Fitting a helical minibinder to a VapC family toxin

The chemical problem at this site is that greasy side chains, carboxylates and exposed backbone lie side by side, and any polar group a binder covers has to give up some of its water. The target is a VapC family toxin from a type II toxin-antitoxin system in Gammaproteobacteria, and the binder is a helical protein of 94 residues. The structures and effects described here are all computed predictions, and none has been confirmed by experiment.

Target sequence: MKYLLDSNTVSEIYNSSSINHHHVISKLLSLREEDEIFISVLTLYEFEYAFANSPDNKKLAIKSTIEQMKQDFTVLALSVLGSVVFGELKKHFKDLQSISNENLKKHTVDLIIASTSLENNTTLVSADKIFKSIYFIDTKLVFEDWTK

Starting binder: NELEEMEEKIEKILRRLRFKENLLQQLLDDAIEKKAKIDDDGGAGDDEEIEEIERRIRRYEEMLRELQERIRELIEELSVVRRKREEEEEEEEQ

Co-folded model of the target and the binder:
Amino acid sequence: MKYLLDSNTVSEIYNSSSINHHHVISKLLSLREEDEIFISVLTLYEFEYAFANSPDNKKLAIKSTIEQMKQDFTVLALSVLGSVVFGELKKHFKDLQSISNENLKKHTVDLIIASTSLENNTTLVSADKIFKSIYFIDTKLVFEDWTK
Amino acid sequence: NELEEMEEKIEKILRRLRFKENLLQQLLDDAIEKKAKIDDDGGAGDDEEIEEIERRIRRYEEMLRELQERIRELIEELSVVRRKREEEEEEEEQ
């Protein structure tokens, strides 16, 4: 199986005080050695901003987490083919949800993550309810919530 | 080519298993610390709670031993594959 973790799921792994940490870790422990675990390069973008925006006394810990993430997971880059998937998915999401362009912008990262998952034939791991809505648009999206 | 693919596959599995090893070690350390806190509270903890923590510690220790043995096996396999690649590269240079 191939899994793509969203940024929040990755945060649960490295934050032992989170209420969902145990559930995510338990699922990770159940995976087989042949299972592949990916993160999006966008997750690295988010963590690098957290590093830059953090107080000096927390920078070392956040940087250590970023380096560990690159070691622990295979990082998926964005692709030209993924842009085609994204464009179609975003158009259909706008139409079926009947939302304004302004509100649609709030979902851009989620739509990119879903497009990345579809392109790479991964199971998307996220607790975000938006992926259920995206599934109704493209039923090939496979997703799981490891916080339960 | 084939040896390169084998090396990359083994490296991916090792990365995955070392990550799992770190998670198990954290869970084990946390369980040991939780048990130590109950002992420090004068042993007034619930017997069921103590038994649950002890079962959890034993389970994590067993899982960790099995995982570490698998990691050792894969390290050995990786060493063999790398040596074969080096031998092929030397033969091509001659």
């Amino acid at each position: 199986m191939k899994y793509l973790l969203d940024s929040n799921t990755v945060s649960e792994i490295y934050n032992s005080s989170s209420i969902n940490h145990h559930h995510v870790i338990s699922k990770l422990l159940s995976l087989r050695e042949e299972d592949e675990i990916f993160i999006s390069v966008l997750t690295l973008y988010e963590f690098e901003y957290a590093f830059a925006n953090s107080p000096d006394n927390k920078k070392l810990a956040i940087k250590s987490t970023i380096e560990q993430m690159k070691q622990d997971f295979t990082v998926l880059a964005l692709s030209v083919l993924g842009s085609v998937v994204f464009g179609e998915l975003k158009k259909h999401f706008k139409d079926l949800q009947s939302i304004s362009n302004e509100n649609l912008k709030k979902h851009t990262v989620d739509l990119i993550i879903a497009s990345t998952s579809l392109e790479n034939n991964t199971t998307l791991v996220s607790a975000d309810k938006i992926f259920k809505s995206i599934y109704f648009i493209d039923t090939k999206l496979v997703f799981e919530d490891w916080t339960k | 080519n084939e040896l390169e693919e084998m090396e990359e596959k083994i490296e991916k599995i090792l990365r995955r298993l070392r990550f799992k090893e770190n998670l198990l070690q954290q869970l084990l350390d946390d369980a040991i610390e939780k048990k130590a806190k109950i002992d420090d509270d004068g042993g007034a903890g619930d017997d069921e709670e103590i038994e649950e923590i002890e079962r959890r510690i034993r389970r994590y220790e067993e899982m960790l031993r099995e995982l570490q043995e698998r990691i050792r096996e894969l390290i050995e396999e990786l060493s063999v594959v790398r040596r074969k690649r080096e031998e092929e590269e030397e033969e091509e240079e001659q």

At the start, the binder's first helix lays Phe19, Leu23, Leu24 and Leu27 along a patch that includes target Ile25, Leu28, Leu29 and Phe73. Binder Lys12 pairs with target Glu36, and binder Arg70, on the second helix, with target Glu33. Mutations are always in the binder, and each design is compared with the working design, meaning the best so far.

The first design changes leucine 24 to valine, and the predicted effect is positive. Leucine rests against target Leu29, whereas the shorter valine only grazes it. Binder Met63 now reaches Leu29 from the second helix, while binder Arg16 stops packing against target Leu31. The smaller side chain may let the two helices settle differently around Leu29. Val24 enters the working design.

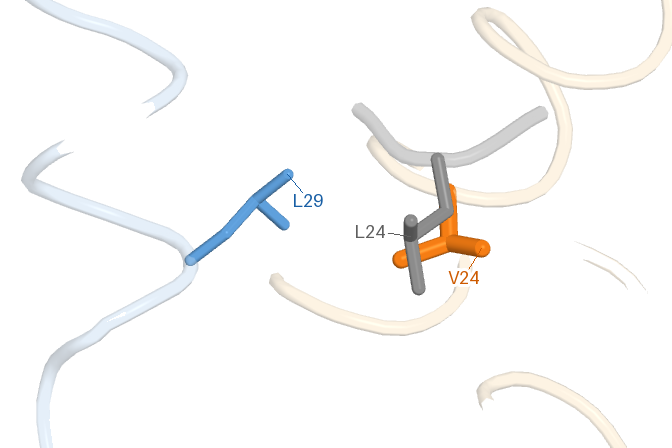
Leucine 24 to valine beside target Leu29, with the old side chain in gray, the new one in orange and the target in blue. The close-ups each come from a single predicted structure, whose polar contacts are dashed; only those that persist from model to model count as bonds in the text.

Changing leucine 17 to isoleucine together with leucine 23 to methionine has a negative predicted effect. Ile17 retains little of leucine's contact with target Glu33. Leu23 spans target Ile25, Leu28 and Leu29, but Met23 reaches only Ile25. Thinner packing plausibly outweighs a new hydrogen bond from binder Lys20 to the backbone of target Leu31, though the blame cannot be divided between the mutations. Neither is kept.

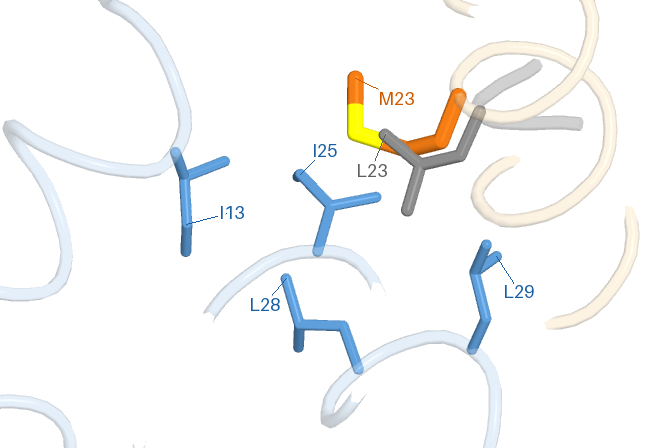
Leucine 23 to methionine, with target Ile13, Ile25, Leu28 and Leu29.

For leucine 17 to lysine with phenylalanine 19 to histidine, the predicted effect is strongly negative. In the working design, Leu17 leans on target Glu33 and Phe19 sits against target Leu28, Asp72 and Phe73. The mutant cannot be placed reliably, so there are no new contacts to read. A polar imidazole may suit that partly greasy spot poorly, but Lys17 could also contribute. Both are dropped.

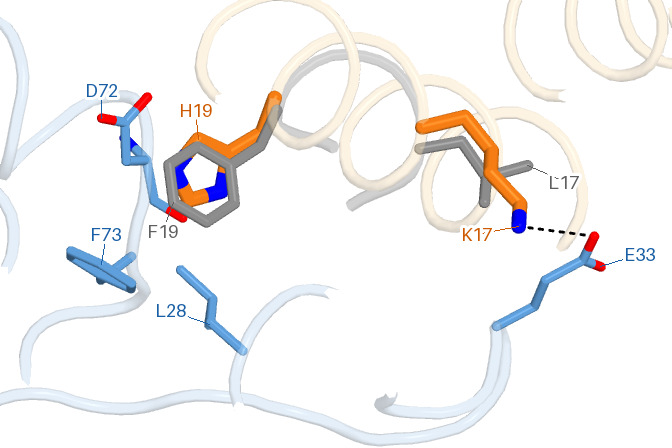
Phenylalanine 19 to histidine and leucine 17 to lysine, with target Leu28, Glu33, Asp72 and Phe73.

Next comes arginine 70 to lysine, whose predicted effect is negative. Either residue forms the salt bridge to target Glu33. Elsewhere, binder Met63 leaves target Leu29 as binder Val24 closes on it, and binder Lys20 gains a hydrogen bond to the target Leu31 backbone. These contacts do not clearly explain the loss, although arginine's broad guanidinium may engage the carboxylate better than an amine does. Arg70 stays.

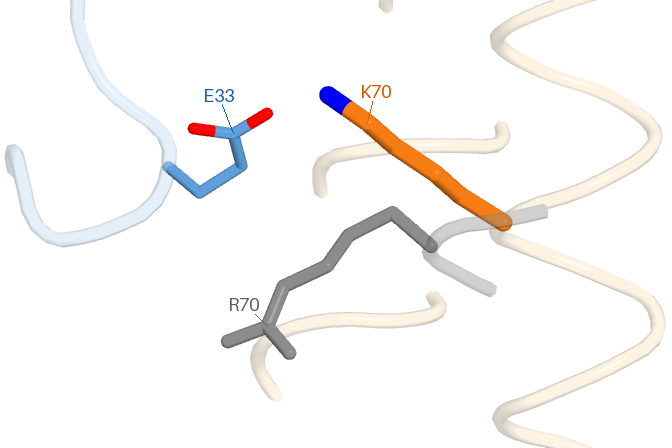
Arginine 70 to lysine, with target Glu33.

Pairing phenylalanine 19 to leucine with aspartate 30 to glutamate gives a positive predicted effect. Leu19 lets go of target Leu28 but stays against Asp72 and Phe73. Asp30 has no lasting partner, while glutamate, a methylene longer, hydrogen bonds to target His22. Binder Gln26 also gains a hydrogen bond to target His21, and binder Arg15 meets target Asp72, though binder Met63 loses target Leu29. Extra reach, a more compact hydrophobe or both could be responsible. Both mutations are carried forward.

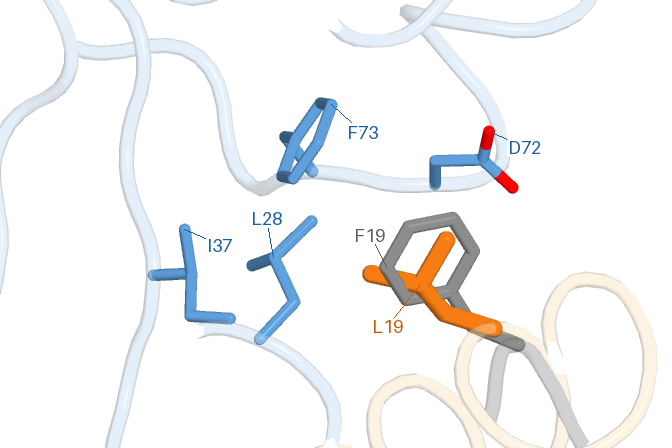
Phenylalanine 19 to leucine, with target Leu28, Ile37, Asp72 and Phe73.

With leucine 19 to arginine and lysine 20 to serine, the predicted effect is large and negative. Before the change, Leu19 covers target Asp72 and Phe73, and Lys20 lies along target Leu29 and hydrogen bonds to its backbone. Afterward, no trustworthy arrangement emerges. Arginine probably brings charge where it is costly to bury, and serine is likely too short to do lysine's job. The working design is unchanged.

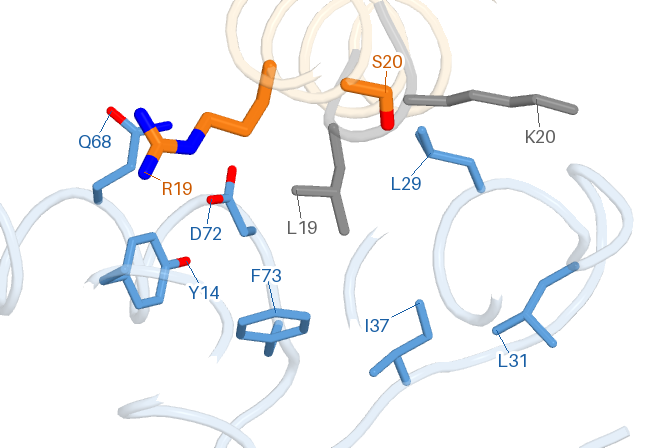
Leucine 19 to arginine and lysine 20 to serine, with target residues including Leu29, Leu31, Ile37, Asp72 and Phe73.

Aspartate 40 to alanine is neutral in the prediction. Neither side chain, farther along the first helix, holds a contact with the target, which probably explains the indifference. Binder Arg15 picks up target Gln71 without evident benefit, and Asp40 remains.

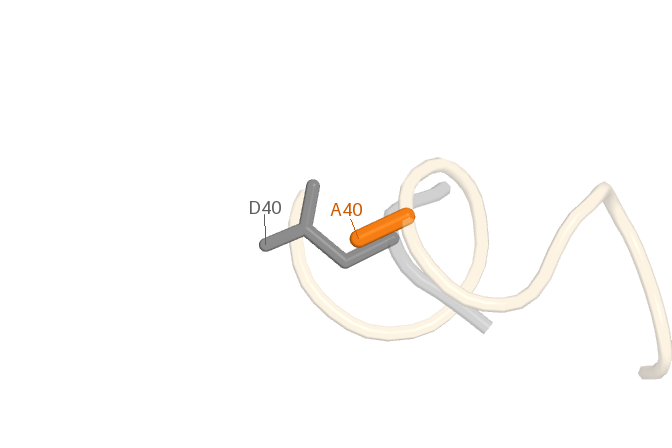
Aspartate 40 to alanine, with no target residue near enough to draw.

Combining lysine 12 to histidine with leucine 17 to glutamine also has a neutral predicted effect. His12 trades the salt bridge with target Glu36 for simple packing, and Gln17 only brushes target Glu33, where leucine rests against it. A new hydrogen bond from binder Arg15 to the target Gln71 backbone may compensate, or the weakened contacts may matter little. The pair is not adopted.

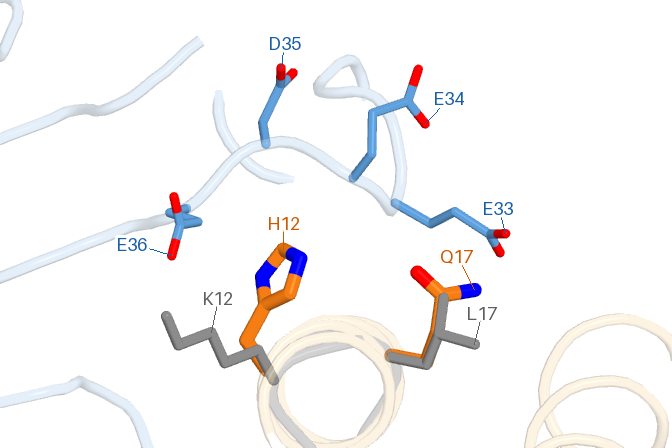
Lysine 12 to histidine and leucine 17 to glutamine, with target Glu33, Glu34, Asp35 and Glu36.

The design with lysine 12 to arginine and arginine 16 to leucine shows a positive predicted effect. Arg12 keeps the salt bridge to target Glu36 and adds packing against it. Arg16 hydrogen bonds to the backbone of target Leu31, Arg32 and Asp35 and touches Asp35 and Ile37, whereas Leu16 simply nestles against target Glu33 and Ile37. Binder Lys20 takes up the Leu31 backbone, while binder Leu17 and Leu23 ease off target Glu33 and Leu29, respectively.

Hydrogen bonds at an interface replace bonds to water, so their net value can be small, and leucine may be cheaper to bury here than arginine. The gain could equally come from Arg12. Both join the working design.

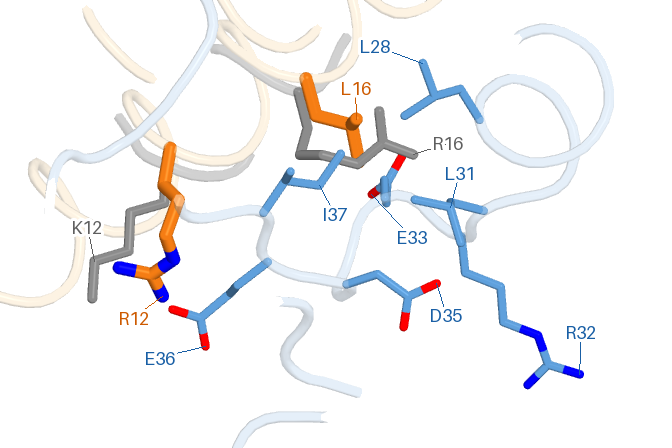
Arginine 16 to leucine and lysine 12 to arginine, with target residues including Leu31, Arg32, Glu33, Asp35, Glu36 and Ile37.

For arginine 70 to isoleucine, the predicted effect is negative. The salt bridge to target Glu33 disappears, and isoleucine finds no stable partner. Contacts on the binder's first helix shuffle too: among other shifts, Arg15 loses target Asp72 and Thr74, and Leu16 moves from target Ile37 to Leu31. Since lysine also falls short, this position seems to benefit from arginine's shape as well as its charge. Arg70 is retained.

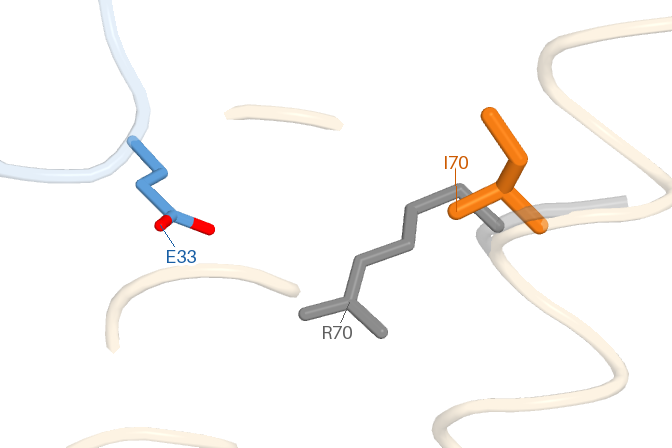
Arginine 70 to isoleucine, with target Glu33.

Arginine 15 to glutamine, made alongside a change of the binder's own glutamate 33 to valine, leaves the prediction about level. Arg15 lies against target Gln71, Asp72 and Phe73 and hydrogen bonds to Thr74. Gln15 preserves most of this and adds hydrogen bonds to the Gln71 and Phe73 backbone, while binder Arg12 loses its packing against target Glu36. Binder position 33 makes no persistent contact either way. Neither mutation is kept.

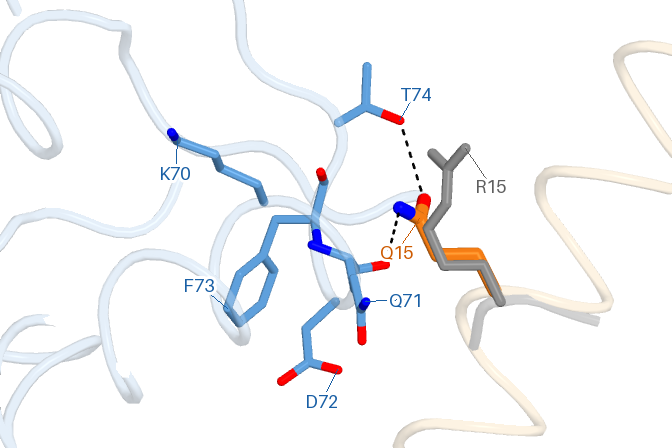
Arginine 15 to glutamine, with target Lys70, Gln71, Asp72, Phe73 and Thr74.

The predicted effect of isoleucine 32 to leucine with glutamate 92 to aspartate is neutral. These are conservative swaps, one on each helix, at positions that do not engage the target before or after. The working design stands.

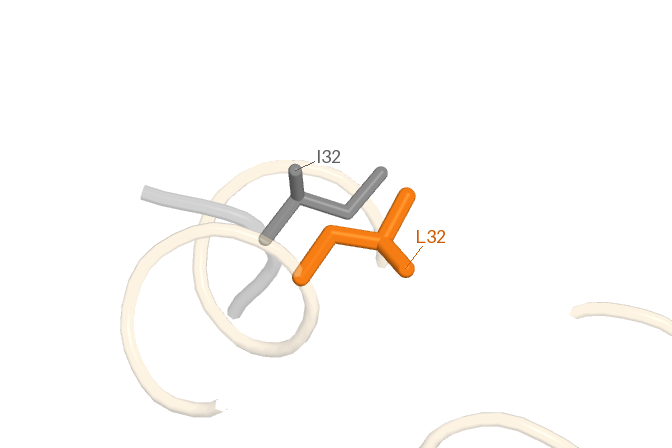
Isoleucine 32 to leucine, with no target residue close enough to show.

Taken alone, arginine 15 to glutamine has a neutral predicted effect. Glutamine matches arginine's packing against target Gln71, Asp72 and Phe73 and its hydrogen bond to Thr74, and again bonds to the Gln71 and Phe73 backbone. Those extra bonds perhaps only repay the cost of displacing water. Arg15 stays.

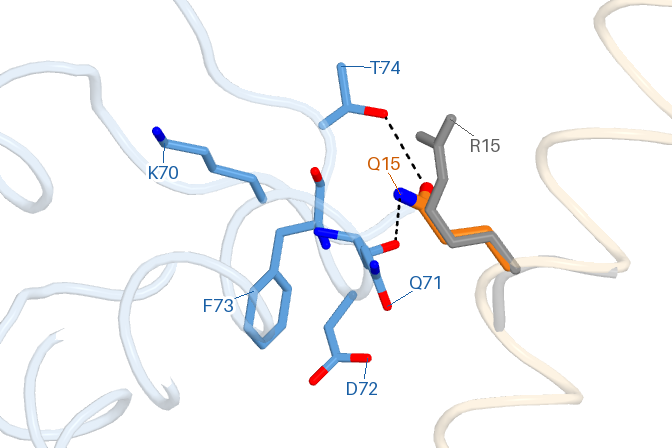
Arginine 15 to glutamine as a single mutation, beside the target stretch from Lys70 to Thr74.

When leucine 17 to aspartate accompanies leucine 19 to tryptophan, the predicted effect is sharply negative. Leu17 only skims target Glu33 at this stage, and Leu19 sits against target Asp72 and Phe73. The mutant has no dependable placement. Tryptophan may be too bulky, even though phenylalanine is accommodated, and aspartate may repel target Glu33. Both are discarded.

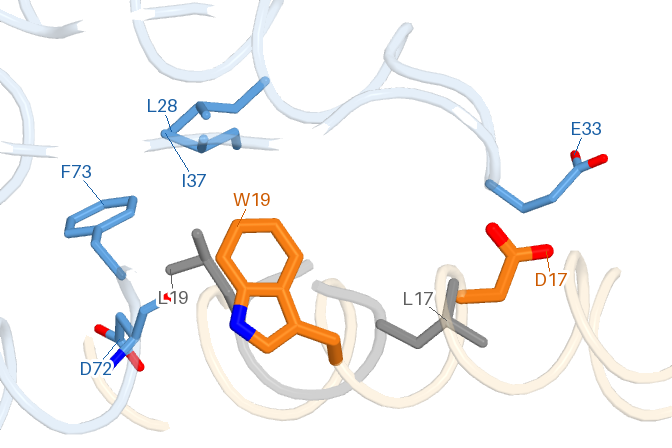
Leucine 19 to tryptophan and leucine 17 to aspartate, with target Leu28, Glu33, Ile37, Asp72 and Phe73.

Glutamate 69 to alanine comes out neutral in the prediction. Although it neighbors Arg70 on the binder's second helix, position 69 has no steady hold on the target with either side chain. Glu69 is left in place.

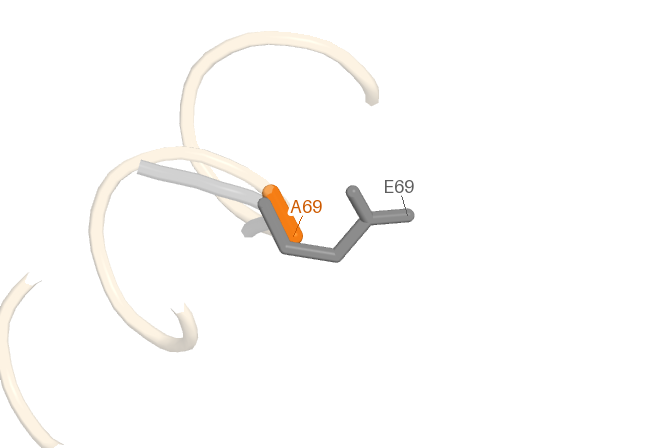
Glutamate 69 to alanine, with no target residue within drawing range.

Arginine 12 to isoleucine plus leucine 19 to glutamate has a strongly negative predicted effect. The mutations remove the salt bridge partner of target Glu36 and the hydrophobe against target Asp72 and Phe73, and the modelled complex becomes too uncertain to interpret. Losing that bridge is tolerated in the His12 design, so suspicion falls on a carboxylate placed beside Asp72, though the two mutations are not separated. Neither is adopted.

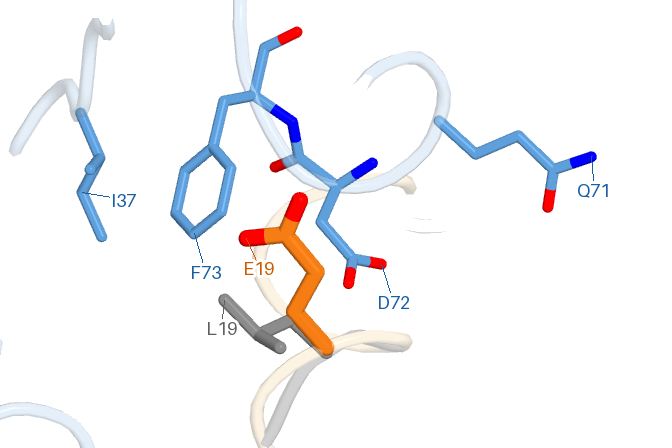
Leucine 19 to glutamate, laid onto the earlier design's pose, with target Ile37, Gln71, Asp72 and Phe73.

The best design overall carries lysine 12 to arginine, arginine 16 to leucine, phenylalanine 19 to leucine, leucine 24 to valine and aspartate 30 to glutamate. Relative to the start, the predicted effect is strongly positive, and the interface is modelled with confidence.

Final binder: NELEEMEEKIERILRLLRLKENLVQQLLDEAIEKKAKIDDDGGAGDDEEIEEIERRIRRYEEMLRELQERIRELIEELSVVRRKREEEEEEEEQ

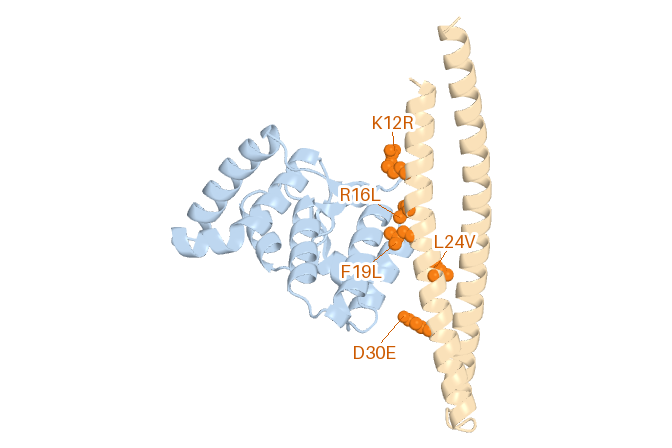
The whole final complex, with the target in pale blue, the binder in pale orange and side chains that differ from the start as orange spheres.

For this target, the predictions favor a stripe of moderately sized aliphatic side chains on the binder's first helix: Leu16 against target Glu33 and Ile37, Leu19 against Asp72 and Phe73, and Leu23, Val24 and Leu27 over the target's Ile25, Leu28 and Leu29, joined by binder Met63. Around that stripe they favor polar side chains with reach. Binder Arg12 and Arg70 pair with target Glu36 and Glu33, Lys20 bonds to the target backbone, and Gln26 and Glu30 meet target His21 and His22. Binder position 15 accepts arginine or glutamine, and the changes tried away from the interface make little difference.

The predictions argue against replacing binder Arg70, even with lysine, and against thinning the packing at positions 17 and 23 together. Above all, they disfavor every design with a polar, charged or very bulky residue at binder position 19. Each of those carries a second mutation, but the consistent pattern points to keeping a compact hydrophobe there.